# Side-chain substitutions in a minibinder against a PTS subunit IIB

The chemical problem at this site was to cover exposed nonpolar side chains without stranding the polar groups among them. The target, PTS sugar transporter subunit IIB from Lactobacillales, offered valines, a leucine and an isoleucine interspersed with threonine hydroxyls, loop backbone and an arginine. Every structure and binding outcome described here came from prediction, and none was measured.

Target sequence: MKKILVMCGTGIATSTVVANRIKEYLNKQGLGNNVSISHASISEKMSSLDDYDIILSTTVVPAGIKDKVISAVPLLTGVNAEQVYQEIAKRVKEQ

Starting binder, 80 residues: SSSDSETDEVLKVLVAEVKEFIGNDKAQEQFIKNFGKPIYVEALRQYRDLLKELMDKSSSDNKEAEEAYKMLEEKIKKYS

Folding the sequences together gives this model.
């Protein structure tokens, strides 16, 4: 079971859209039962990032955590989204 | 097209997030307290650029999106 976190500035609007799109994609790949997807504001979850296996954000993040966070902007806009979806699926399949 | 309908839906969601982010003093203060003013301004610029991208892809006028865009520009000038 992989734990996925999607963050945005408020934790409500754009992170919810992205979380739903990731779930839909993973379900189509037969991976839906292998994941737990949460969404939150970046302010709420900054101290808890190590609790998650895959972390995405629709908004900018501090430089100190950029290495840990995948930009979710492509999943929101649809531009280059497939590369991001495939990276997520790859990490979901990893031991 | 279905692509246009999806863009309009995402635009609506982004507008709601922008309005909540810049229209809620408590949310702004907490973000600035946690991450600092430079990161806050960078987030405003990202929201503005993303909003513009979706507005350009949309086939229909969206007064609320145009309004949110103007509000973002004003905030960026104020904090820059």
């Amino acid at each position: 079971m992989k734990k996925i976190l999607v963050m945005c500035g408020t934790g409500i609007a754009t992170s919810t859209v992205v979380a739903n799109r990731i779930k839909e994609y993973l379900n189509k790949q037969g991976l839906g039962n292998n994941v737990s997807i949460s969404h939150a504001s970046i302010s709420e979850k900054m101290s808890s990032l190590d609790d998650y296996d895959i972390i995405l954000s629709t908004t900018v993040v501090p430089a100190g955590i950029k290495d840990k966070v995948i930009s979710a902007v492509p999943l929101l806009t649809g531009v280059n989204a497939e590369q991001v979806y495939q990276e997520i699926a790859k990490r979901v399949k990893e031991q | 097209s279905s692509s246009d309908s999806e863009t309009d839906e995402v635009l609506k969601v982004l507008v709601a997030e922008v309005k909540e982010f810049i229209g809620n003093d408590k949310a702004q203060e907490q973000f600035i307290k946690n991450f600092g003013k430079p990161i806050y301004v960078e987030a405003l610029r990202q929201y503005r650029d993303l909003l513009k991208e979706l507005m350009d892809k949309s086939s229909s006028d969206n007064k609320e999106a145009e309004e949110a865009y103007k509000m973002l520009e004003e905030k960026i000038k104020k904090y820059s």

The binder's first helix lay against target residues from Cys8 to Arg21, its second against Ile42, Ser43 and Met46, and its third against Thr59 and Val60. Each mutant was made from, and compared with, the best design so far, initially the starting binder.

## E17R and I39M

Binder Glu17 lay against target Cys8, Thr10, Ala13 and Thr14, hydrogen bonding to the Gly9 backbone and to both the backbone and side chain of Thr14. Binder Ile39 only grazed target Val60. The mutant ranked far worse and could not be placed reliably on the target. Arginine probably suited a loop of hydrogen-bond donors poorly, although the two substitutions were not separated here.

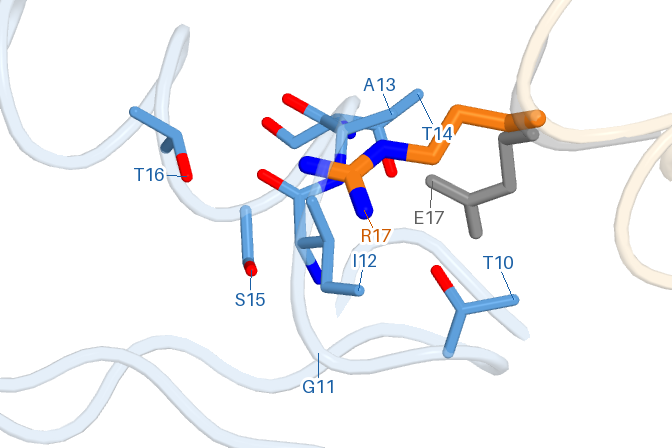
E17R overlaid on the earlier pose near target Thr10 to Thr16, with the old side chain gray, the new one orange and target residues blue. Dashes in these pictures mark polar contacts in a single prediction; the text goes by what most predictions agree on, which may be fewer bonds.

## N34E

Asn34, in the binder's second helix, had marginal contact with target Ser43. With glutamate there, the modelled interaction got weaker and the binding mode became uncertain. The added charge may have been unwelcome, but so slight a contact explained little.

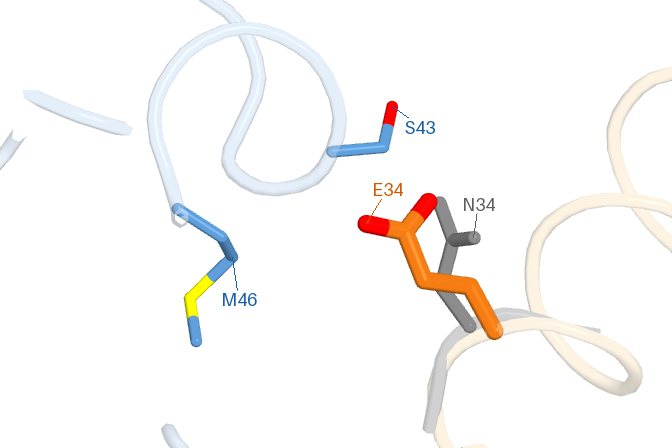
N34E beside target Ser43 and Met46.

## Q46L

Gln46, in the binder's third helix, rested on target Thr59 and Val60 and hydrogen bonded to Thr59 and the Val60 backbone. Leucine ranked better, and Q46L was carried forward. It kept both neighbours and reached target Val73, suggesting that a snug nonpolar fit was worth more here than the hydrogen bonds it gave up.

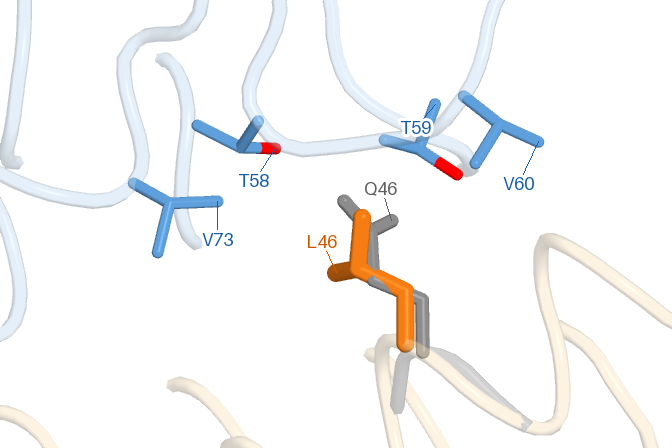
Q46L among target Thr58, Thr59, Val60 and Val73.

## E6A and A43M

Binder Glu6, initially salt-bridged to target Arg21, now only brushed it, and binder Ala43 sat at the edge of target Thr59 and Val60. The pair was expected to reduce affinity. Ala6 stayed marginally near Arg21, while Met43 and binder Phe21 met target Thr10. Binder Glu20 lost Thr10, and Glu17 lost its contact with target Cys8 and its bond to the Gly9 backbone. Methionine may have crowded this loop, though E6A could also have contributed.

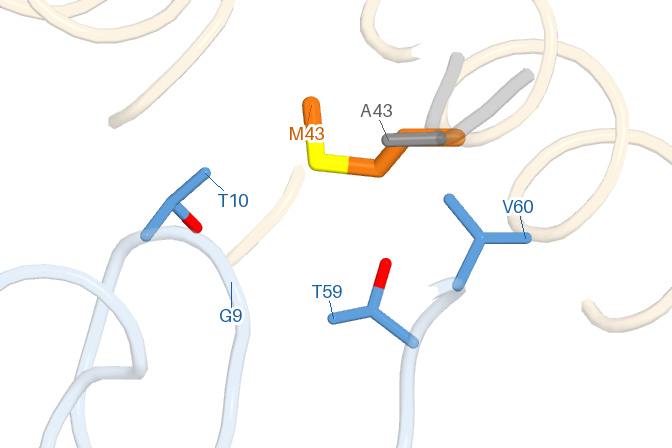
A43M near target Gly9, Thr10, Thr59 and Val60.

## F35K and L50V

Phe35, in the binder's second helix, covered target Ile42, Ser43, Met46 and Pro62, while binder Leu50 skirted target Val73, Leu76 and Thr77. This mutant ranked far worse, with no dependable complex. Putting a charge in place of an aromatic ring on a largely nonpolar patch was the likelier cause, but neither change was tried alone.

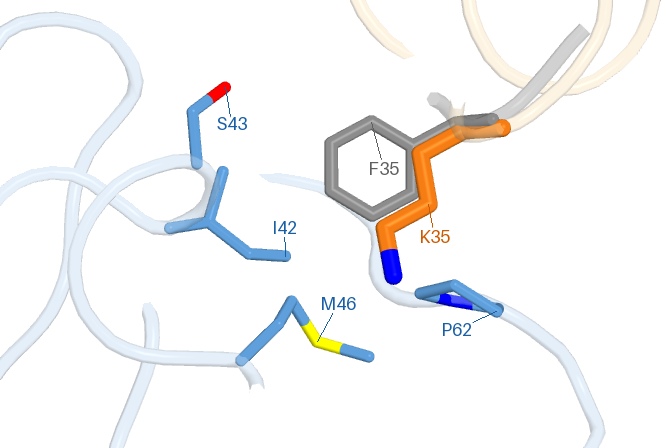
F35K overlaid on the earlier pose by target Ile42, Ser43, Met46 and Pro62.

## E20K and E42D

Binder Glu20 leaned on target Thr10, and binder Glu42 on target Val60. The modelled interaction became much weaker, and the binder's position was unresolved. The shorter aspartate may have fallen short of Val60, or the charge reversal at position 20 may have been unfavorable.

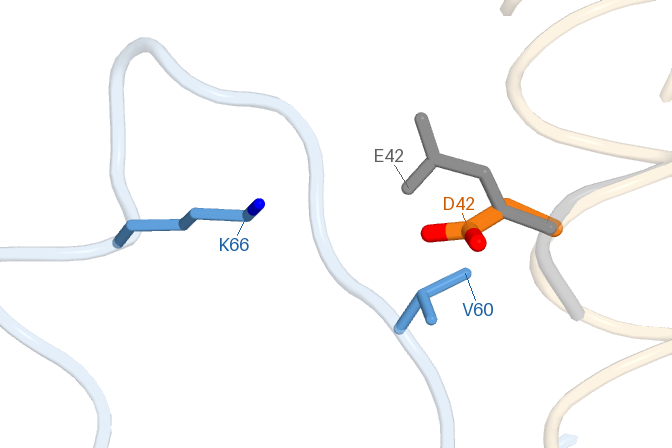
E42D overlaid on the earlier pose near target Val60 and Lys66.

## L46F

Binder Leu46 fitted against target Thr59, Val60 and Val73. Phenylalanine was expected to reduce affinity sharply, and no trustworthy arrangement emerged. Since both residues are nonpolar, the rigid ring was probably too large or the wrong shape for this space.

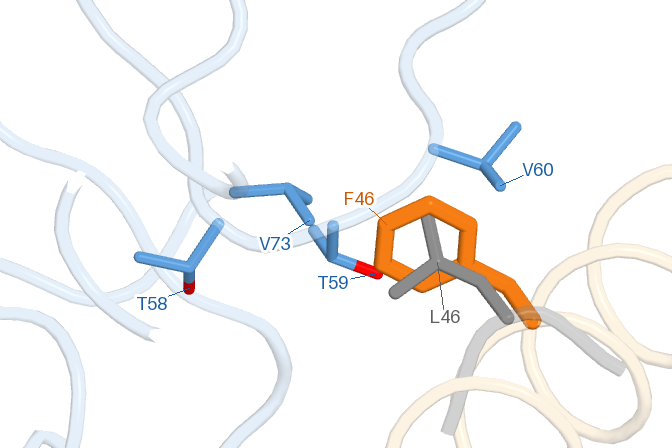
L46F among target Thr58, Thr59, Val60 and Val73.

## V10T and V15I

In the first helix, binder Val10 contacted target Leu76, whereas Val15 had no persistent target partner. The mutant ranked worse and its docking was uncertain. Threonine may have brought a poorly satisfied hydroxyl to a nonpolar contact, though an indirect effect of V15I remained possible.

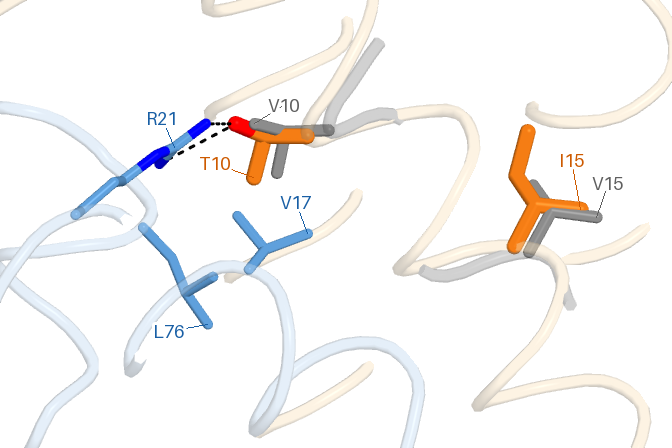
V10T and V15I, shown with target Val17, Arg21 and Leu76.

## I39G and L50H

Both positions lay in the binder's third helix, with Ile39 lightly touching target Val60 and Pro62, and Leu50 just reaching target Val73, Leu76 and Thr77. The modelled interaction weakened greatly, leaving no credible pose. Glycine tends to destabilize helices and histidine is more polar than leucine, so either could have mattered despite the sparse contacts.

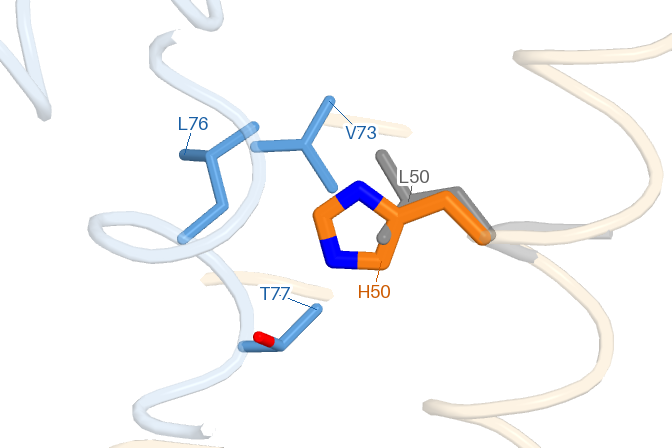
L50H overlaid on the earlier pose near target Val73, Leu76 and Thr77.

## L46Q and Y47F

Binder Leu46, against target Thr59, Val60 and Val73, reverted to glutamine, and binder Tyr47, hydrogen bonded to the target Gly9 backbone, became phenylalanine. The result ranked far worse and could not be docked with confidence. Glutamine had already proved the poorer residue at position 46, and removing the tyrosine hydroxyl probably added to the loss.

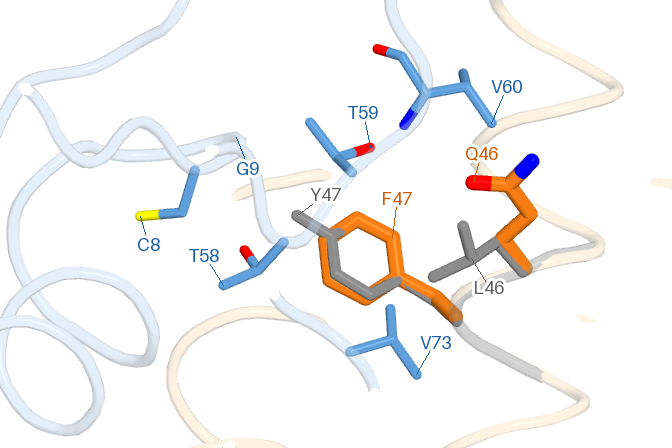
L46Q and Y47F overlaid on the earlier pose by target Cys8, Gly9, Thr59, Val60 and Val73.

## E17I and F31Y

Binder Glu17 hydrogen bonded to target Gly9 and Thr14 while touching Cys8 and Ala13, and binder Phe31 contacted target Ile42. A large drop in affinity was expected, and the model settled on no clear placement. An isoleucine side chain cannot accept hydrogen bonds, which offered a ready explanation, although the extra hydroxyl of Tyr31 was not tested separately.

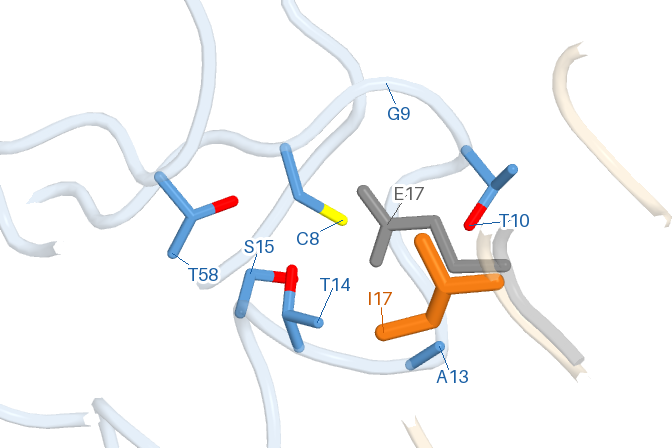
E17I overlaid on the earlier pose by target Cys8, Gly9, Thr10, Ala13 and Thr14.

## S2L and E20F

Ser2, in the binder's N-terminal loop, had no lasting target contact, and binder Glu20 lay on target Thr10. The modelled interaction got stronger, and both substitutions were retained. Leu2 reached target Thr77 and Gly78, while Phe20 kept the Thr10 contact. Either might have helped by burying more nonpolar surface at the rim of the interface.

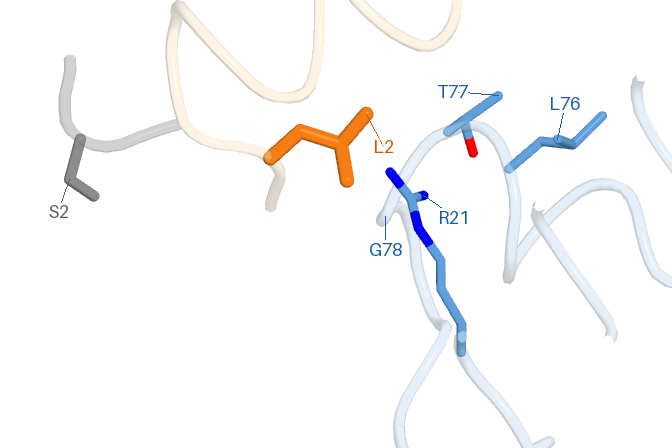
S2L near target Arg21, Leu76, Thr77 and Gly78, with the old binder overlaid on the new pose.

## E6L

Binder Glu6 was only loosely in contact with target Arg21. Its replacement ranked far worse. Leu6 was similarly peripheral, and binder Leu2 lost target Gly78. These small changes hardly explained the size of the loss, but an acid near arginine may have supplied an attraction that leucine, like alanine earlier, could not.

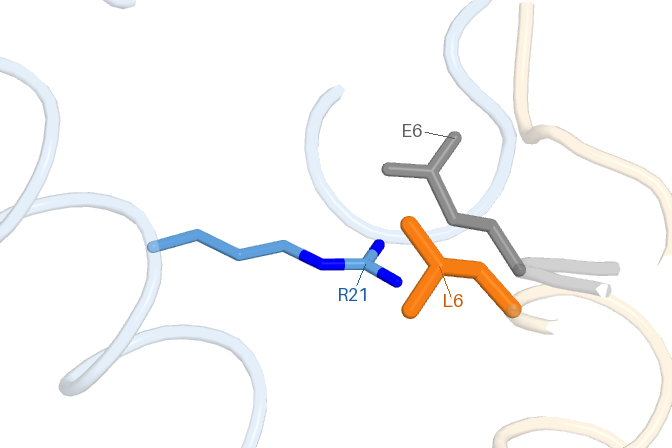
E6L beside target Arg21.

## E17Q

Binder Glu17 still nestled against target Cys8, Thr10, Ala13 and Thr14, with hydrogen bonds to Gly9 and Thr14. Glutamine was expected to reduce affinity severely, and no reliable pose was found. This substitution preserved size while removing charge, so the loop probably required the carboxylate itself, consistent with the arginine and isoleucine mutants.

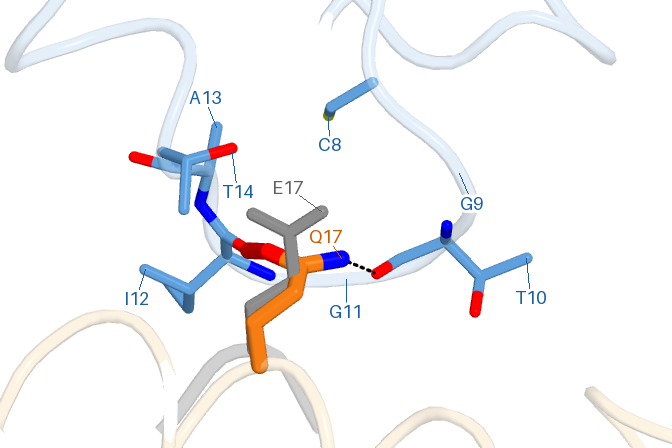
E17Q beside the target segment from Cys8 to Thr14.

## L2W and L46F

Binder Leu2 rested on target Thr77 and Gly78, and binder Leu46 on target Thr59, Val60 and Val73. With both made aromatic, the modelled interaction was far weaker and its geometry undetermined. L46F alone had caused a large loss earlier, so little could be inferred about tryptophan at position 2.

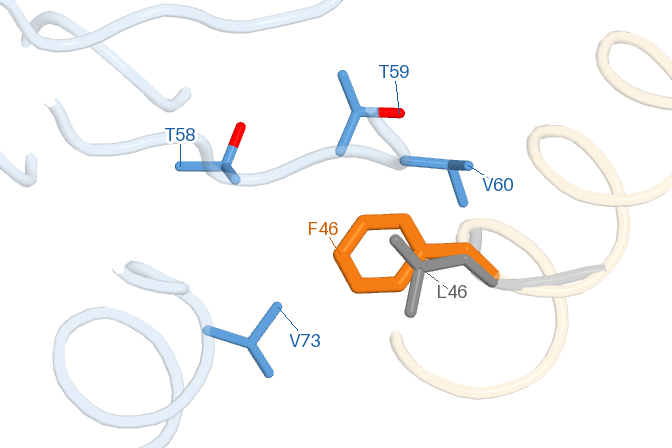
L46F overlaid on the earlier pose among target Thr58, Thr59, Val60 and Val73.

## L14Q

Leu14, in the binder's first helix, made glancing contact with target Thr14. The mutant ranked far worse. Gln14 skimmed target Thr14 and Leu76, but binder Glu17 shifted, losing target Ala13 and its bonds to Thr14 and bonding to Thr10 instead. Binder Phe20 gained target Ile12. The leucine apparently helped hold Glu17 in register, a role that its own light contact concealed.

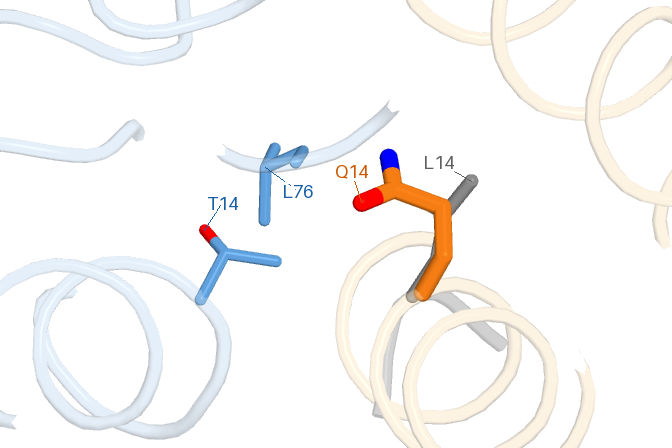
L14Q near target Thr14 and Leu76.

## V10F

Binder Val10 sat against target Leu76. Enlarging it to phenylalanine was expected to reduce affinity greatly. The ring kept Leu76 and added target Val17 and Arg21, so lost contacts did not account for the result. Its bulk may have kept the first helix from seating well.

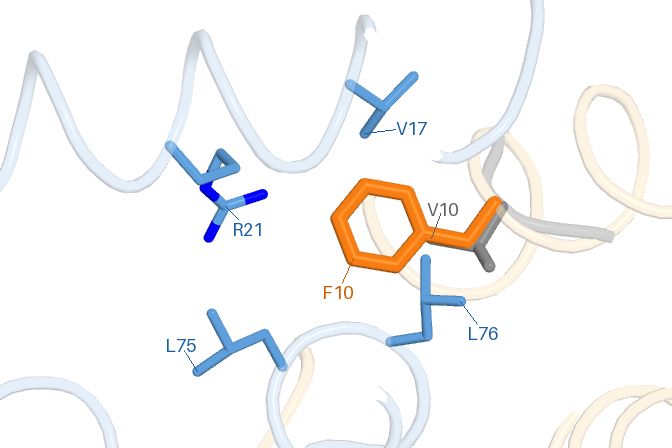
V10F among target Val17, Arg21, Leu75 and Leu76.

## I39M and A43N

Binder Ile39 lay at the fringe of target Val60, and binder Ala43 at the fringe of Thr59 and Val60. Together the substitutions were expected to enhance affinity, and both were kept. Met39 spread across target Val60, Val61 and Pro62, while Asn43 met Thr59 and Val60 and hydrogen bonded to the Val60 backbone. A flexible nonpolar chain and a short amide plausibly matched the loop's mixed chemistry, though their shares were unknown. The gain also suggested that E17R had driven the earlier loss involving I39M.

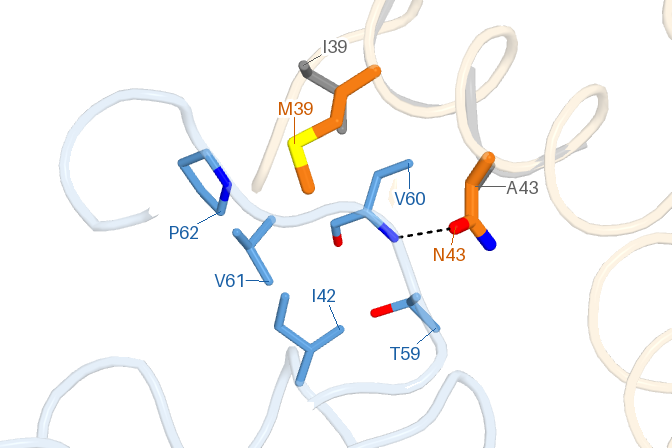
I39M and A43N near target Ile42, Thr59, Val60, Val61 and Pro62.

## V13A

Binder Val13 contacted target Ala13, Thr14 and Val17. Alanine ranked better and was retained. It kept target Ala13 and Thr14, while binder Glu9 took up Val17. Binder Glu6 closed on target Arg21 and formed a hydrogen bond to it through its backbone, although binder Ser1 lost a backbone bond to target Gly78. The smaller side chain probably let the first helix settle closer.

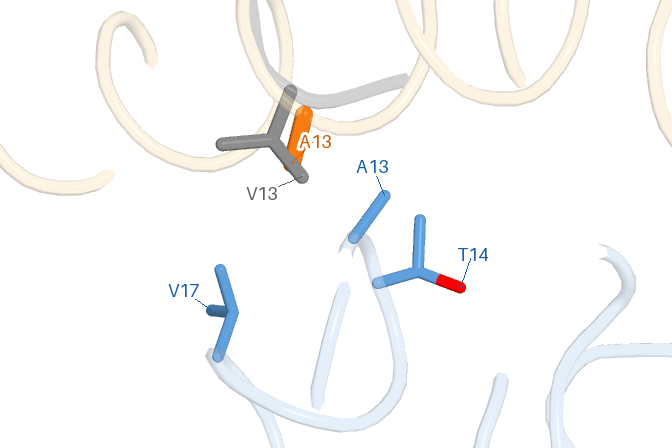
V13A beside target Ala13, Thr14 and Val17.

## The final design

The best design overall carried S2L, V13A, E20F, I39M, A43N and Q46L. It ranked far better than the starting binder, and its interface was predicted with confidence.

Final sequence: SLSDSETDEVLKALVAEVKFFIGNDKAQEQFIKNFGKPMYVENLRLYRDLLKELMDKSSSDNKEAEEAYKMLEEKIKKYS

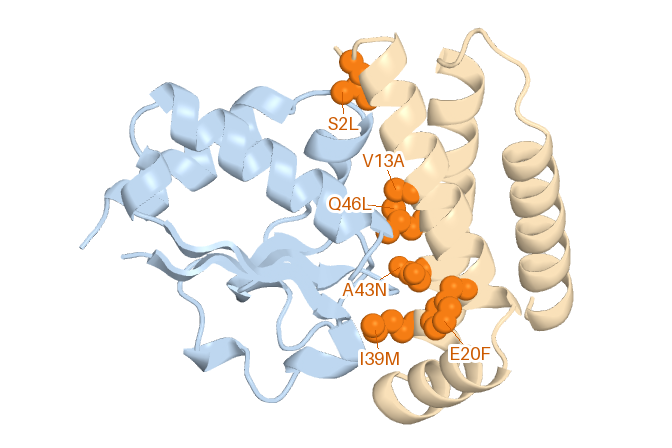
The final complex, with the target pale blue, the binder pale orange and side chains that differ from the start as orange spheres.

## What the target wanted from a binder

The predictions favored a carboxylate at binder position 17, bonded to target Gly9 and Thr14, with Leu14 beside it. Along the same helix they favored alanine at 13, valine at 10 and acids near target Arg21, where Glu6 made contact and Glu9 formed a salt bridge in the final model.

Against target Thr59 to Pro62, the predictions favored leucine at binder position 46 and the pairing of Met39 with Asn43. Binder Phe31 and Phe35 covered the patch around target Ile42, and Leu2 and Phe20, introduced together, occupied the rim. Support for these aromatic and rim residues came only from paired substitutions.

The clearest changes to avoid were removing the charge at binder position 6 or 17, placing glutamine at 14, and placing phenylalanine at 10 or 46. In these models, matching side-chain size and polarity to the local surface mattered more than adding contacts.